# Fitting a nanobody to an Rpb7-like protein

A protein surface that mixes hydrophobic and charged side chains poses a double problem: a binder must cover the greasy parts closely while leaving the polar groups with partners or water. Here that surface belongs to an RNA polymerase Rpb7-like N-terminal domain-containing protein from Palpitomonas bilix, and the binder is a nanobody. Every structure and every change in binding described here is computed, not measured.

Target sequence: MFFVVKIRRSFVVPPKELHESLDQFIEEKLRSEVEGTCSARYGYILAMVEFEKNGPGKYQQGTGNIEYSITYEALVFRPFKGEVVDCVVENVTPMGFHGSVGPLRLFVNMEAADFDFNPTLKTYSSIDGVEIKKGSEVRVRLFGLNFSKDGYSAVASMTDDFLGVMTSG

Starting nanobody: EVQLVESGGGVVQPGGSLRLSCVASRITFGDSLMAWYRQTPGNQRDWLATILTGGYQAYADSVKGRFTVSRDNAKNTVYLQMNSLRPEDTALYYCRDLKQGYWGQGTLVTVSS

Structure prediction before any mutation:
Amino acid sequence: MFFVVKIRRSFVVPPKELHESLDQFIEEKLRSEVEGTCSARYGYILAMVEFEKNGPGKYQQGTGNIEYSITYEALVFRPFKGEVVDCVVENVTPMGFHGSVGPLRLFVNMEAADFDFNPTLKTYSSIDGVEIKKGSEVRVRLFGLNFSKDGYSAVASMTDDFLGVMTSG
Amino acid sequence: EVQLVESGGGVVQPGGSLRLSCVASRITFGDSLMAWYRQTPGNQRDWLATILTGGYQAYADSVKGRFTVSRDNAKNTVYLQMNSLRPEDTALYYCRDLKQGYWGQGTLVTVSS
Repeated sequence: MFFVVKIRRSFVVPPKELHESLDQFIEEKLRSEVEGTCSARYGYILAMVEFEKNGPGKYQQGTGNIEYSITYEALVFRPFKGEVVDCVVENVTPMGFHGSVGPLRLFVNMEAADFDFNPTLKTYSSIDGVEIKKGSEVRVRLFGLNFSKDGYSAVASMTDDFLGVMTSG
Repeated sequence: EVQLVESGGGVVQPGGSLRLSCVASRITFGDSLMAWYRQTPGNQRDWLATILTGGYQAYADSVKGRFTVSRDNAKNTVYLQMNSLRPEDTALYYCRDLKQGYWGQGTLVTVSS
């Protein structure tokens, strides 16, 4: 789920930024462009850890810009099918509940679960007194992933051993 | 509109501890990727730590083992516990909502003998 990855990209610098603070300019601009973004390959970029220029750059005739090849290391949040995650319940419906793990949104189908749905309280309750409601913490396994322009979403299950509602502590 | 307010900065001697707080004013706190950064004069903001819902967290190598990030979703608050402080930790500390891109105003930490 959490990874440190190396990402290569180009970065164009205008002539007015070619001074002693060039690396500070590149780092600040690059960080603002990548941190918090999501891609299908890398997931969510949580932080840029460091960067380096891959050589002296290429001068662009006509504009005076310099194009650098940049490699940066980033800490990413990238969900994978089969992972066990701890989510927070955001919304409860008759079909199941929606949860989140930071930016990852997921759905757990409850139609075959040993829980009774209360539509007035918007809760699931078991005969053992276990309750699922908005704010509950639930351990689930991801069994399907989808990526869209809004980021990652998933379908998950809590039916395997060691999954389900988490007690405090 | 998200408003982030940091607090808890101050003056502390080397080896001391401080706990910073960041209070978010908007309800979508549960979806947020909350992070801490710091900035010294003439330098850019350095990433320190990120915390997600579900207790997932990550740290920069420079602070790993000394700083701890935590969150209290009931209070819409993120904390940064800073232990074993060094003069190099003197900086303006910011919290950030990475998903929405918002920054707080910062809180100053000074570590001096």

Numbering runs sequentially along each chain, not by an antibody scheme. The starting design, which the model cannot place reliably on the target, serves as the current lead.

## Step 1: L to I at position 33, T to P at position 53

This pair, in CDR1 and CDR2, makes the nanobody less likely to bind, by the model. Neither version docks convincingly, so contacts offer no explanation.

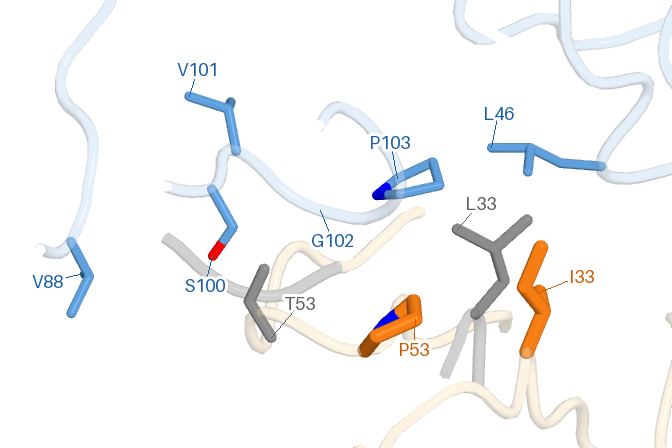
L to I at 33 and T to P at 53 near target L46, V101 and P103, with old side chains gray, new ones orange and the target blue. Here and below, any dashes link polar atoms that lie close in one sampled model; the discussion ignores those that don't recur across predictions.

## Step 2: L to I at position 33

With isoleucine alone, computed binding goes up, and this becomes the current lead. A defined pose appears, with I33 against target L46 and P103. Branching nearer the backbone may suit this hydrophobic patch. The comparison also identifies proline as the liability in step 1.

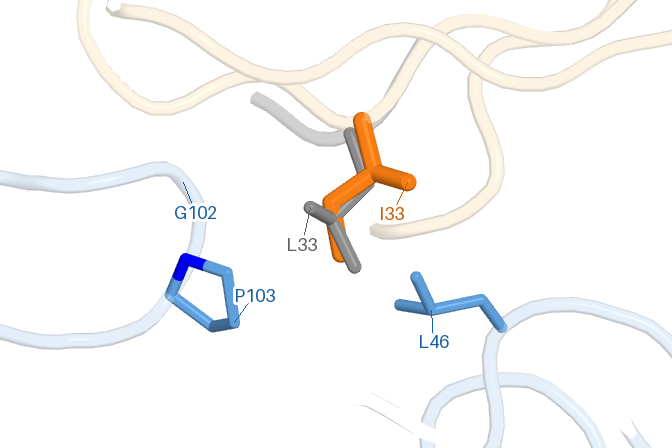
L to I at 33, with target L46, G102 and P103.

## Step 3: R to L at position 96, L to I at position 98

Computed binding falls sharply with these CDR3 mutations, and the pose becomes uncertain. In the lead, R96 forms a salt bridge with target E35, while L98 rests on target E35 and L46. Leucine cannot replace that charge pairing, a plausible cost, though the mutations are not tested separately.

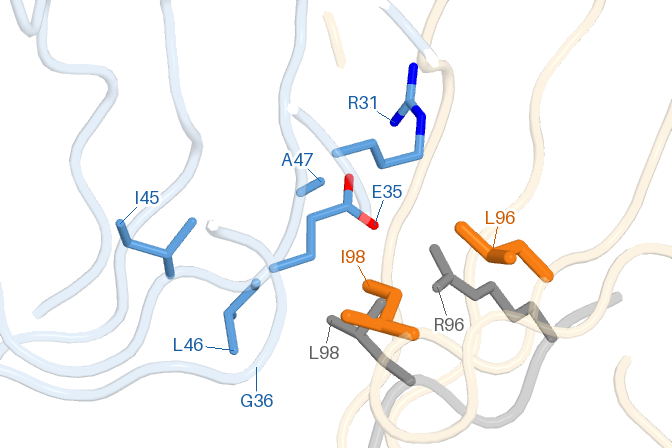
R to L at 96 and L to I at 98, near target E35, G36 and L46.

## Step 4: S to R at position 32, L to F at position 52

The model rates this variant less likely to bind and finds no dependable pose. Binder S32 only grazes target G102, whereas L52 nestles against target F2, F77, G102 and P103. Either larger replacement could disturb the fit.

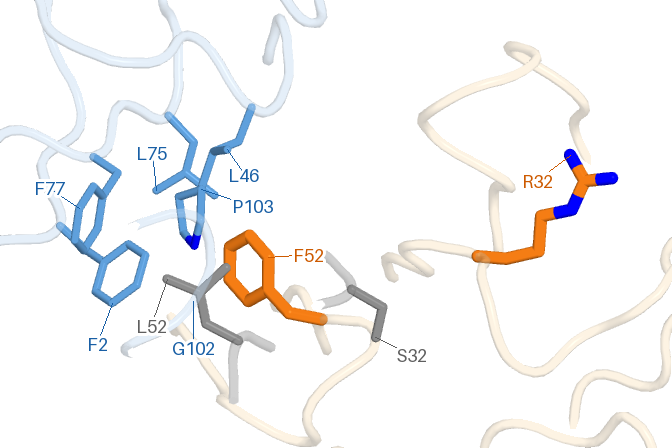
S to R at 32 and L to F at 52, near target F2, F77, G102 and P103.

## Step 5: A to M at position 58

Methionine sends computed binding far down. The small CDR2 alanine sits against target L75, and the variant no longer docks reliably, suggesting too little room for a long side chain.

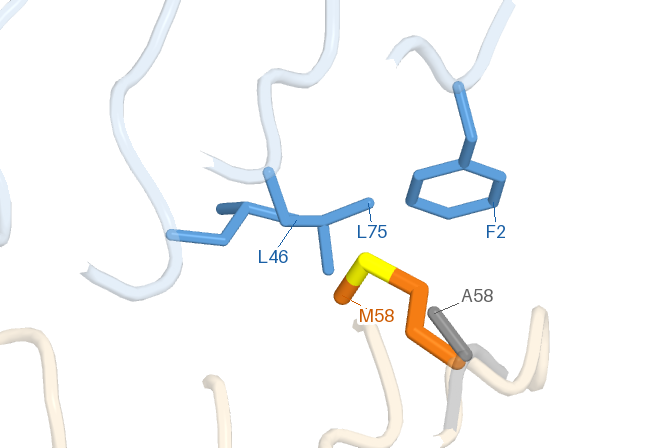
A to M at 58, laid onto the earlier pose, with target F2, L46 and L75.

## Step 6: G to H at position 30

Histidine lowers computed binding and leaves the pose unresolved. G30, in CDR1, merely brushes target E90 and S100. The loop may depend on glycine's small size or backbone freedom.

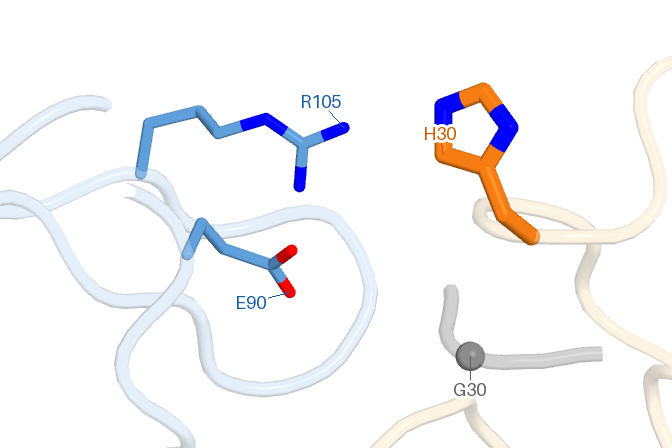
G to H at 30, with target E90 and R105.

## Step 7: G to R at position 30, I to V at position 33

Together these leave the nanobody less likely to bind, by the model, with no clear placement. Arginine adds bulk at 30, while valine removes a carbon from the side chain touching target L46 and P103. Either could be responsible.

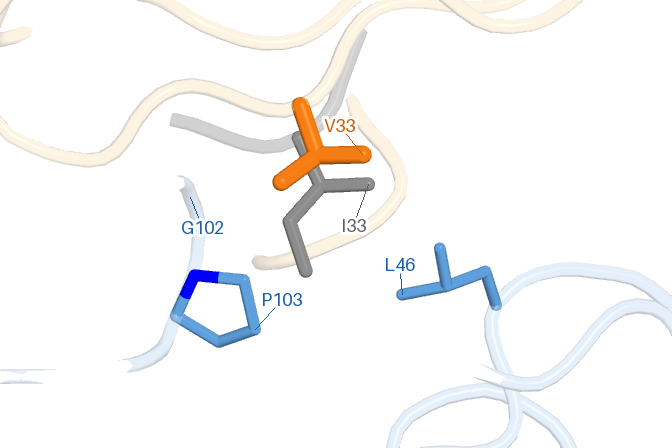
I to V at 33, with target L46, G102 and P103.

## Step 8: G to S at position 54, G to S at position 55

Two serines in CDR2 raise computed binding greatly and are carried forward with I33. Binder G54 skimmed target D86 and V88, and G55 had no consistent partner. Now S54 lightly touches target E137 and S55 target D86. Binder T53 trades a hydrogen bond to the target G102 backbone for packing on V101, and L52 leaves target G102.

Such light contacts hardly explain so large a gain. Serine may restrain the loop while offering hydroxyls to an acidic surface.

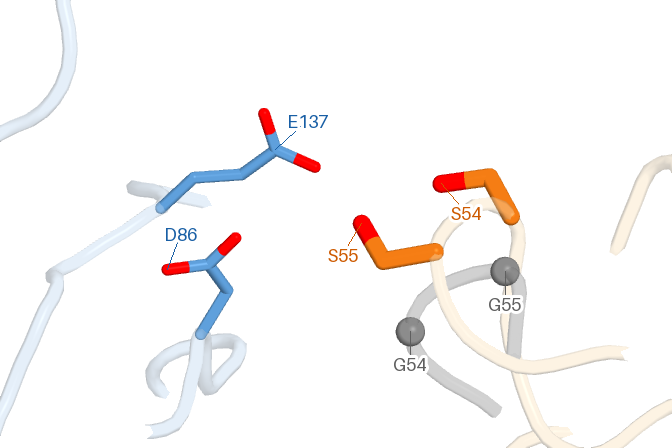
G to S at 54 and 55, with the old binder laid onto the new pose, beside target D86 and E137.

## Step 9: L to I at position 52, T to N at position 53

Computed binding goes down with this pair. I52 keeps target F2 and F77 but exchanges L46 and P103 for V101 and G102. N53 gives up threonine's packing on target V101 and just reaches D86. Although binder S55 settles onto target D86, framework Y37 and R45 lose their contacts with target R31, so the cost may extend beyond the loop.

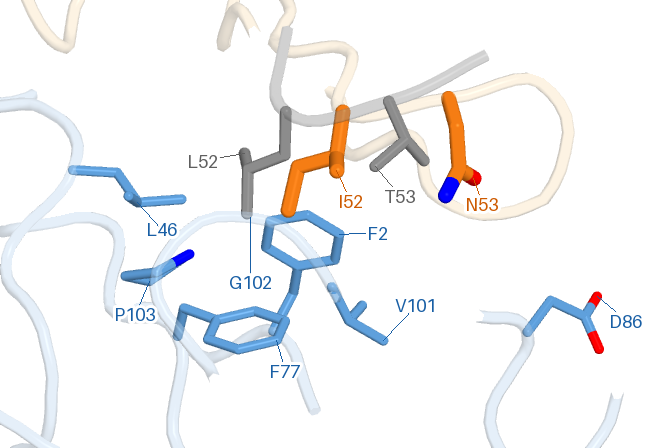
L to I at 52 and T to N at 53, near target F2, F77, D86 and V101.

## Step 10: S to A at position 55, L to F at position 98

By the model, this design is much less likely to bind. A55 loses serine's light touch on target D86. F98 keeps target L46 and adds G36, but the pose shifts: binder T50 gains target L75, while Y37 leaves target R31 and T53 leaves target V101. The missing hydroxyl or the bulkier ring could be the cause.

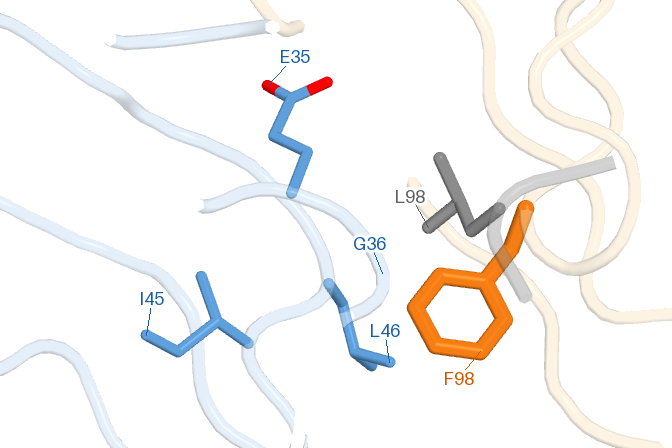
L to F at 98, with target E35, G36, I45 and L46.

## Step 11: L to F at position 52, S to R at position 55

These mutations bring a steep drop in computed binding. F52 retains leucine's partners and adds target G102. R55 lies against target D86 and M166 and forms a salt bridge with E137, but also approaches the target's positively charged R139. Meanwhile binder I33 and T50 lose target L46, and T53 loses target V101. Repulsion and disrupted packing may outweigh the new salt bridge.

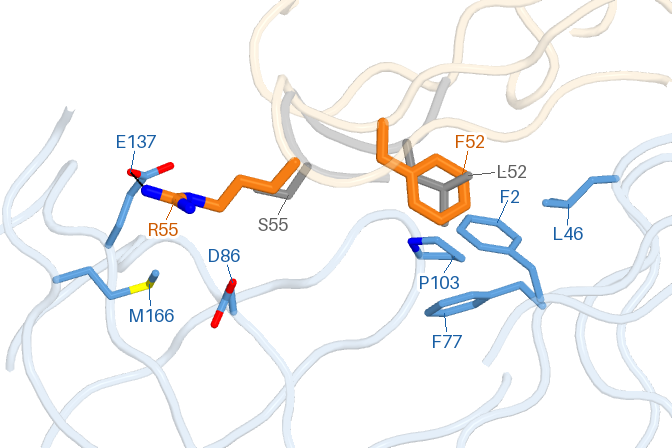
L to F at 52 and S to R at 55, near target F2, F77, D86, E137 and M166.

## Step 12: T to P at position 53, Q to T at position 57

The predicted chance of binding plunges, and no reliable pose remains. In the lead, T53 contacts target V101 and Q57 grazes target F2. Proline restricts the backbone and removes its amide hydrogen. Step 1 makes it the likelier culprit, without clearing T57.

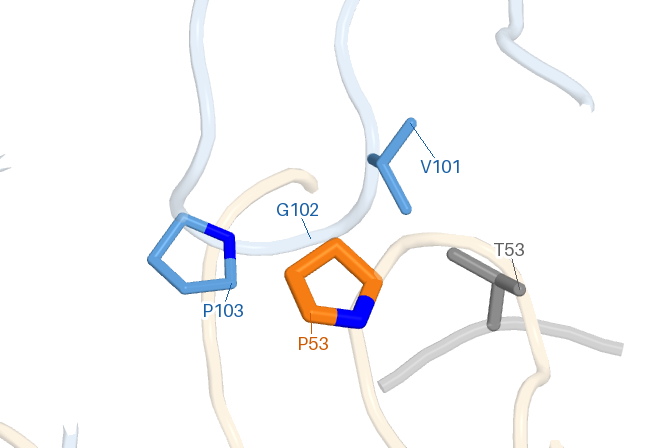
T to P at 53, laid onto the earlier pose, with target V101, G102 and P103.

## Step 13: G to P at position 30, L to V at position 52

With proline and valine, computed binding declines. P30 brushes target G102 just as glycine does. The shorter V52 keeps target F2 and F77 but loses L46 and P103, and binder R45 loses its backbone hydrogen bond to target R31. Valine may underfill the patch, though proline could also contribute.

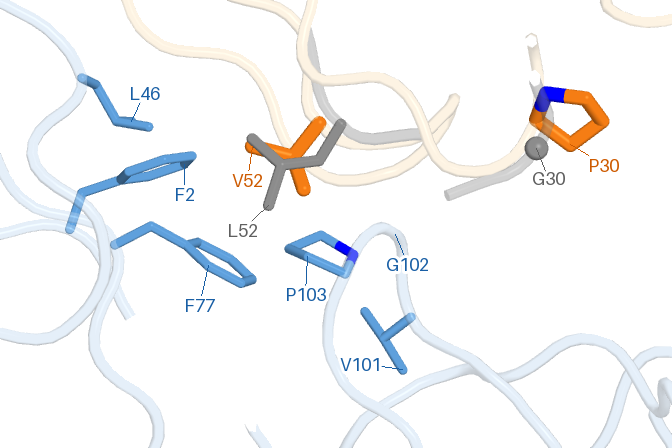
G to P at 30 and L to V at 52, near target F2, L46, F77 and G102.

## Step 14: L to E at position 52, S to G at position 54

This variant is far less likely to bind, by the model, which can no longer place it. Glutamate puts a charge where leucine met target F2, L46, F77 and P103, and burying it would be costly. Glycine also removes the serine beside target E137, undoing half of step 8.

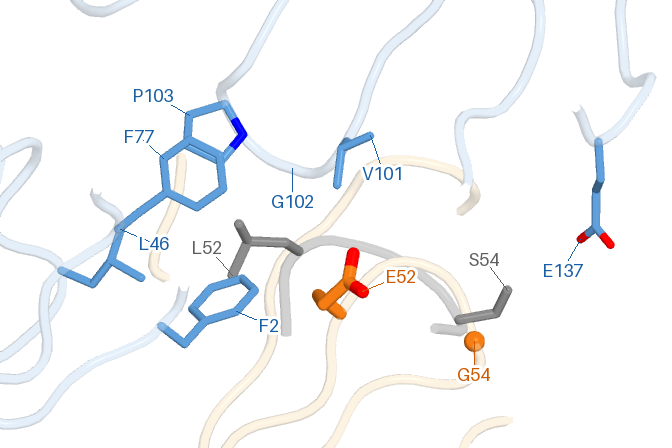
L to E at 52 and S to G at 54, near target F2, L46, F77 and E137.

## Step 15: D to F at position 31, S to N at position 32

Computed binding rises, making this the current lead. Binder D31 formed a salt bridge with target R105; F31 instead lies on target V88, V89, E90 and K134. Position 32 has no stable partner before or after. Binder I33 and L52 gain target G102 and T53 gains target V88, while T50 loses target L46 and L52 loses target L46 and P103.

The ring probably helps by covering valines and the carbon stems of charged residues, but N32 could matter through loop shape.

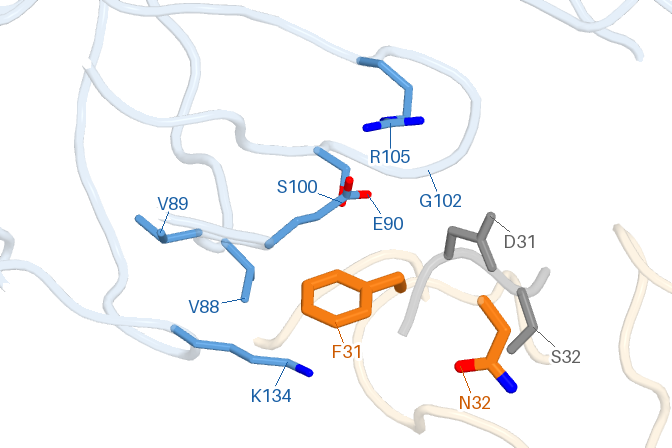
D to F at 31 and S to N at 32, near target V88, V89, E90, R105 and K134.

## The resulting design

The best design overall carries F31, N32, I33, S54 and S55. It has a confidently modelled interface and is predicted to be far more likely to bind than the start.

Final nanobody: EVQLVESGGGVVQPGGSLRLSCVASRITFGFNIMAWYRQTPGNQRDWLATILTSSYQAYADSVKGRFTVSRDNAKNTVYLQMNSLRPEDTALYYCRDLKQGYWGQGTLVTVSS

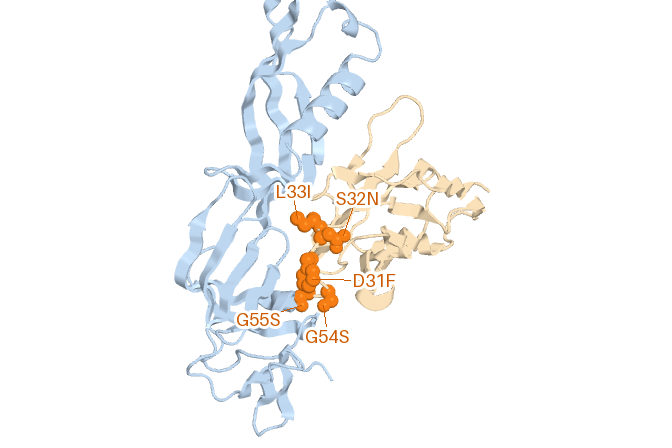
The final complex, with the target pale blue, the binder pale orange and side chains that differ from the start as orange spheres.

## What this target wants

The predictions favor well-fitted hydrophobic side chains in the binder: isoleucine at 33 on target Y44, L46, G102 and P103, leucine at 52 on target F2 and F77, leucine at 98 on target G36 and L46, and probably an aromatic ring at 31. T53 covers target V88 and V101. Binder W47, on target A47, V49 and L75, and Y56, on target M1, F2, D86 and V101, also carry the interface, though neither is varied.

At the acidic residues, the predictions favor small hydroxyls and an established charge pair. Binder S54 and S55 hydrogen-bond to target E137 and D86 respectively, and R96 pairs with target E35. Framework Y37, Q44 and R45 add hydrogen bonds to target E35, E27 and R31.

They disfavor proline at binder position 53 and added bulk at 30 or 58. Every replacement of L52 also fares worse, as does arginine at 55, though always alongside another mutation.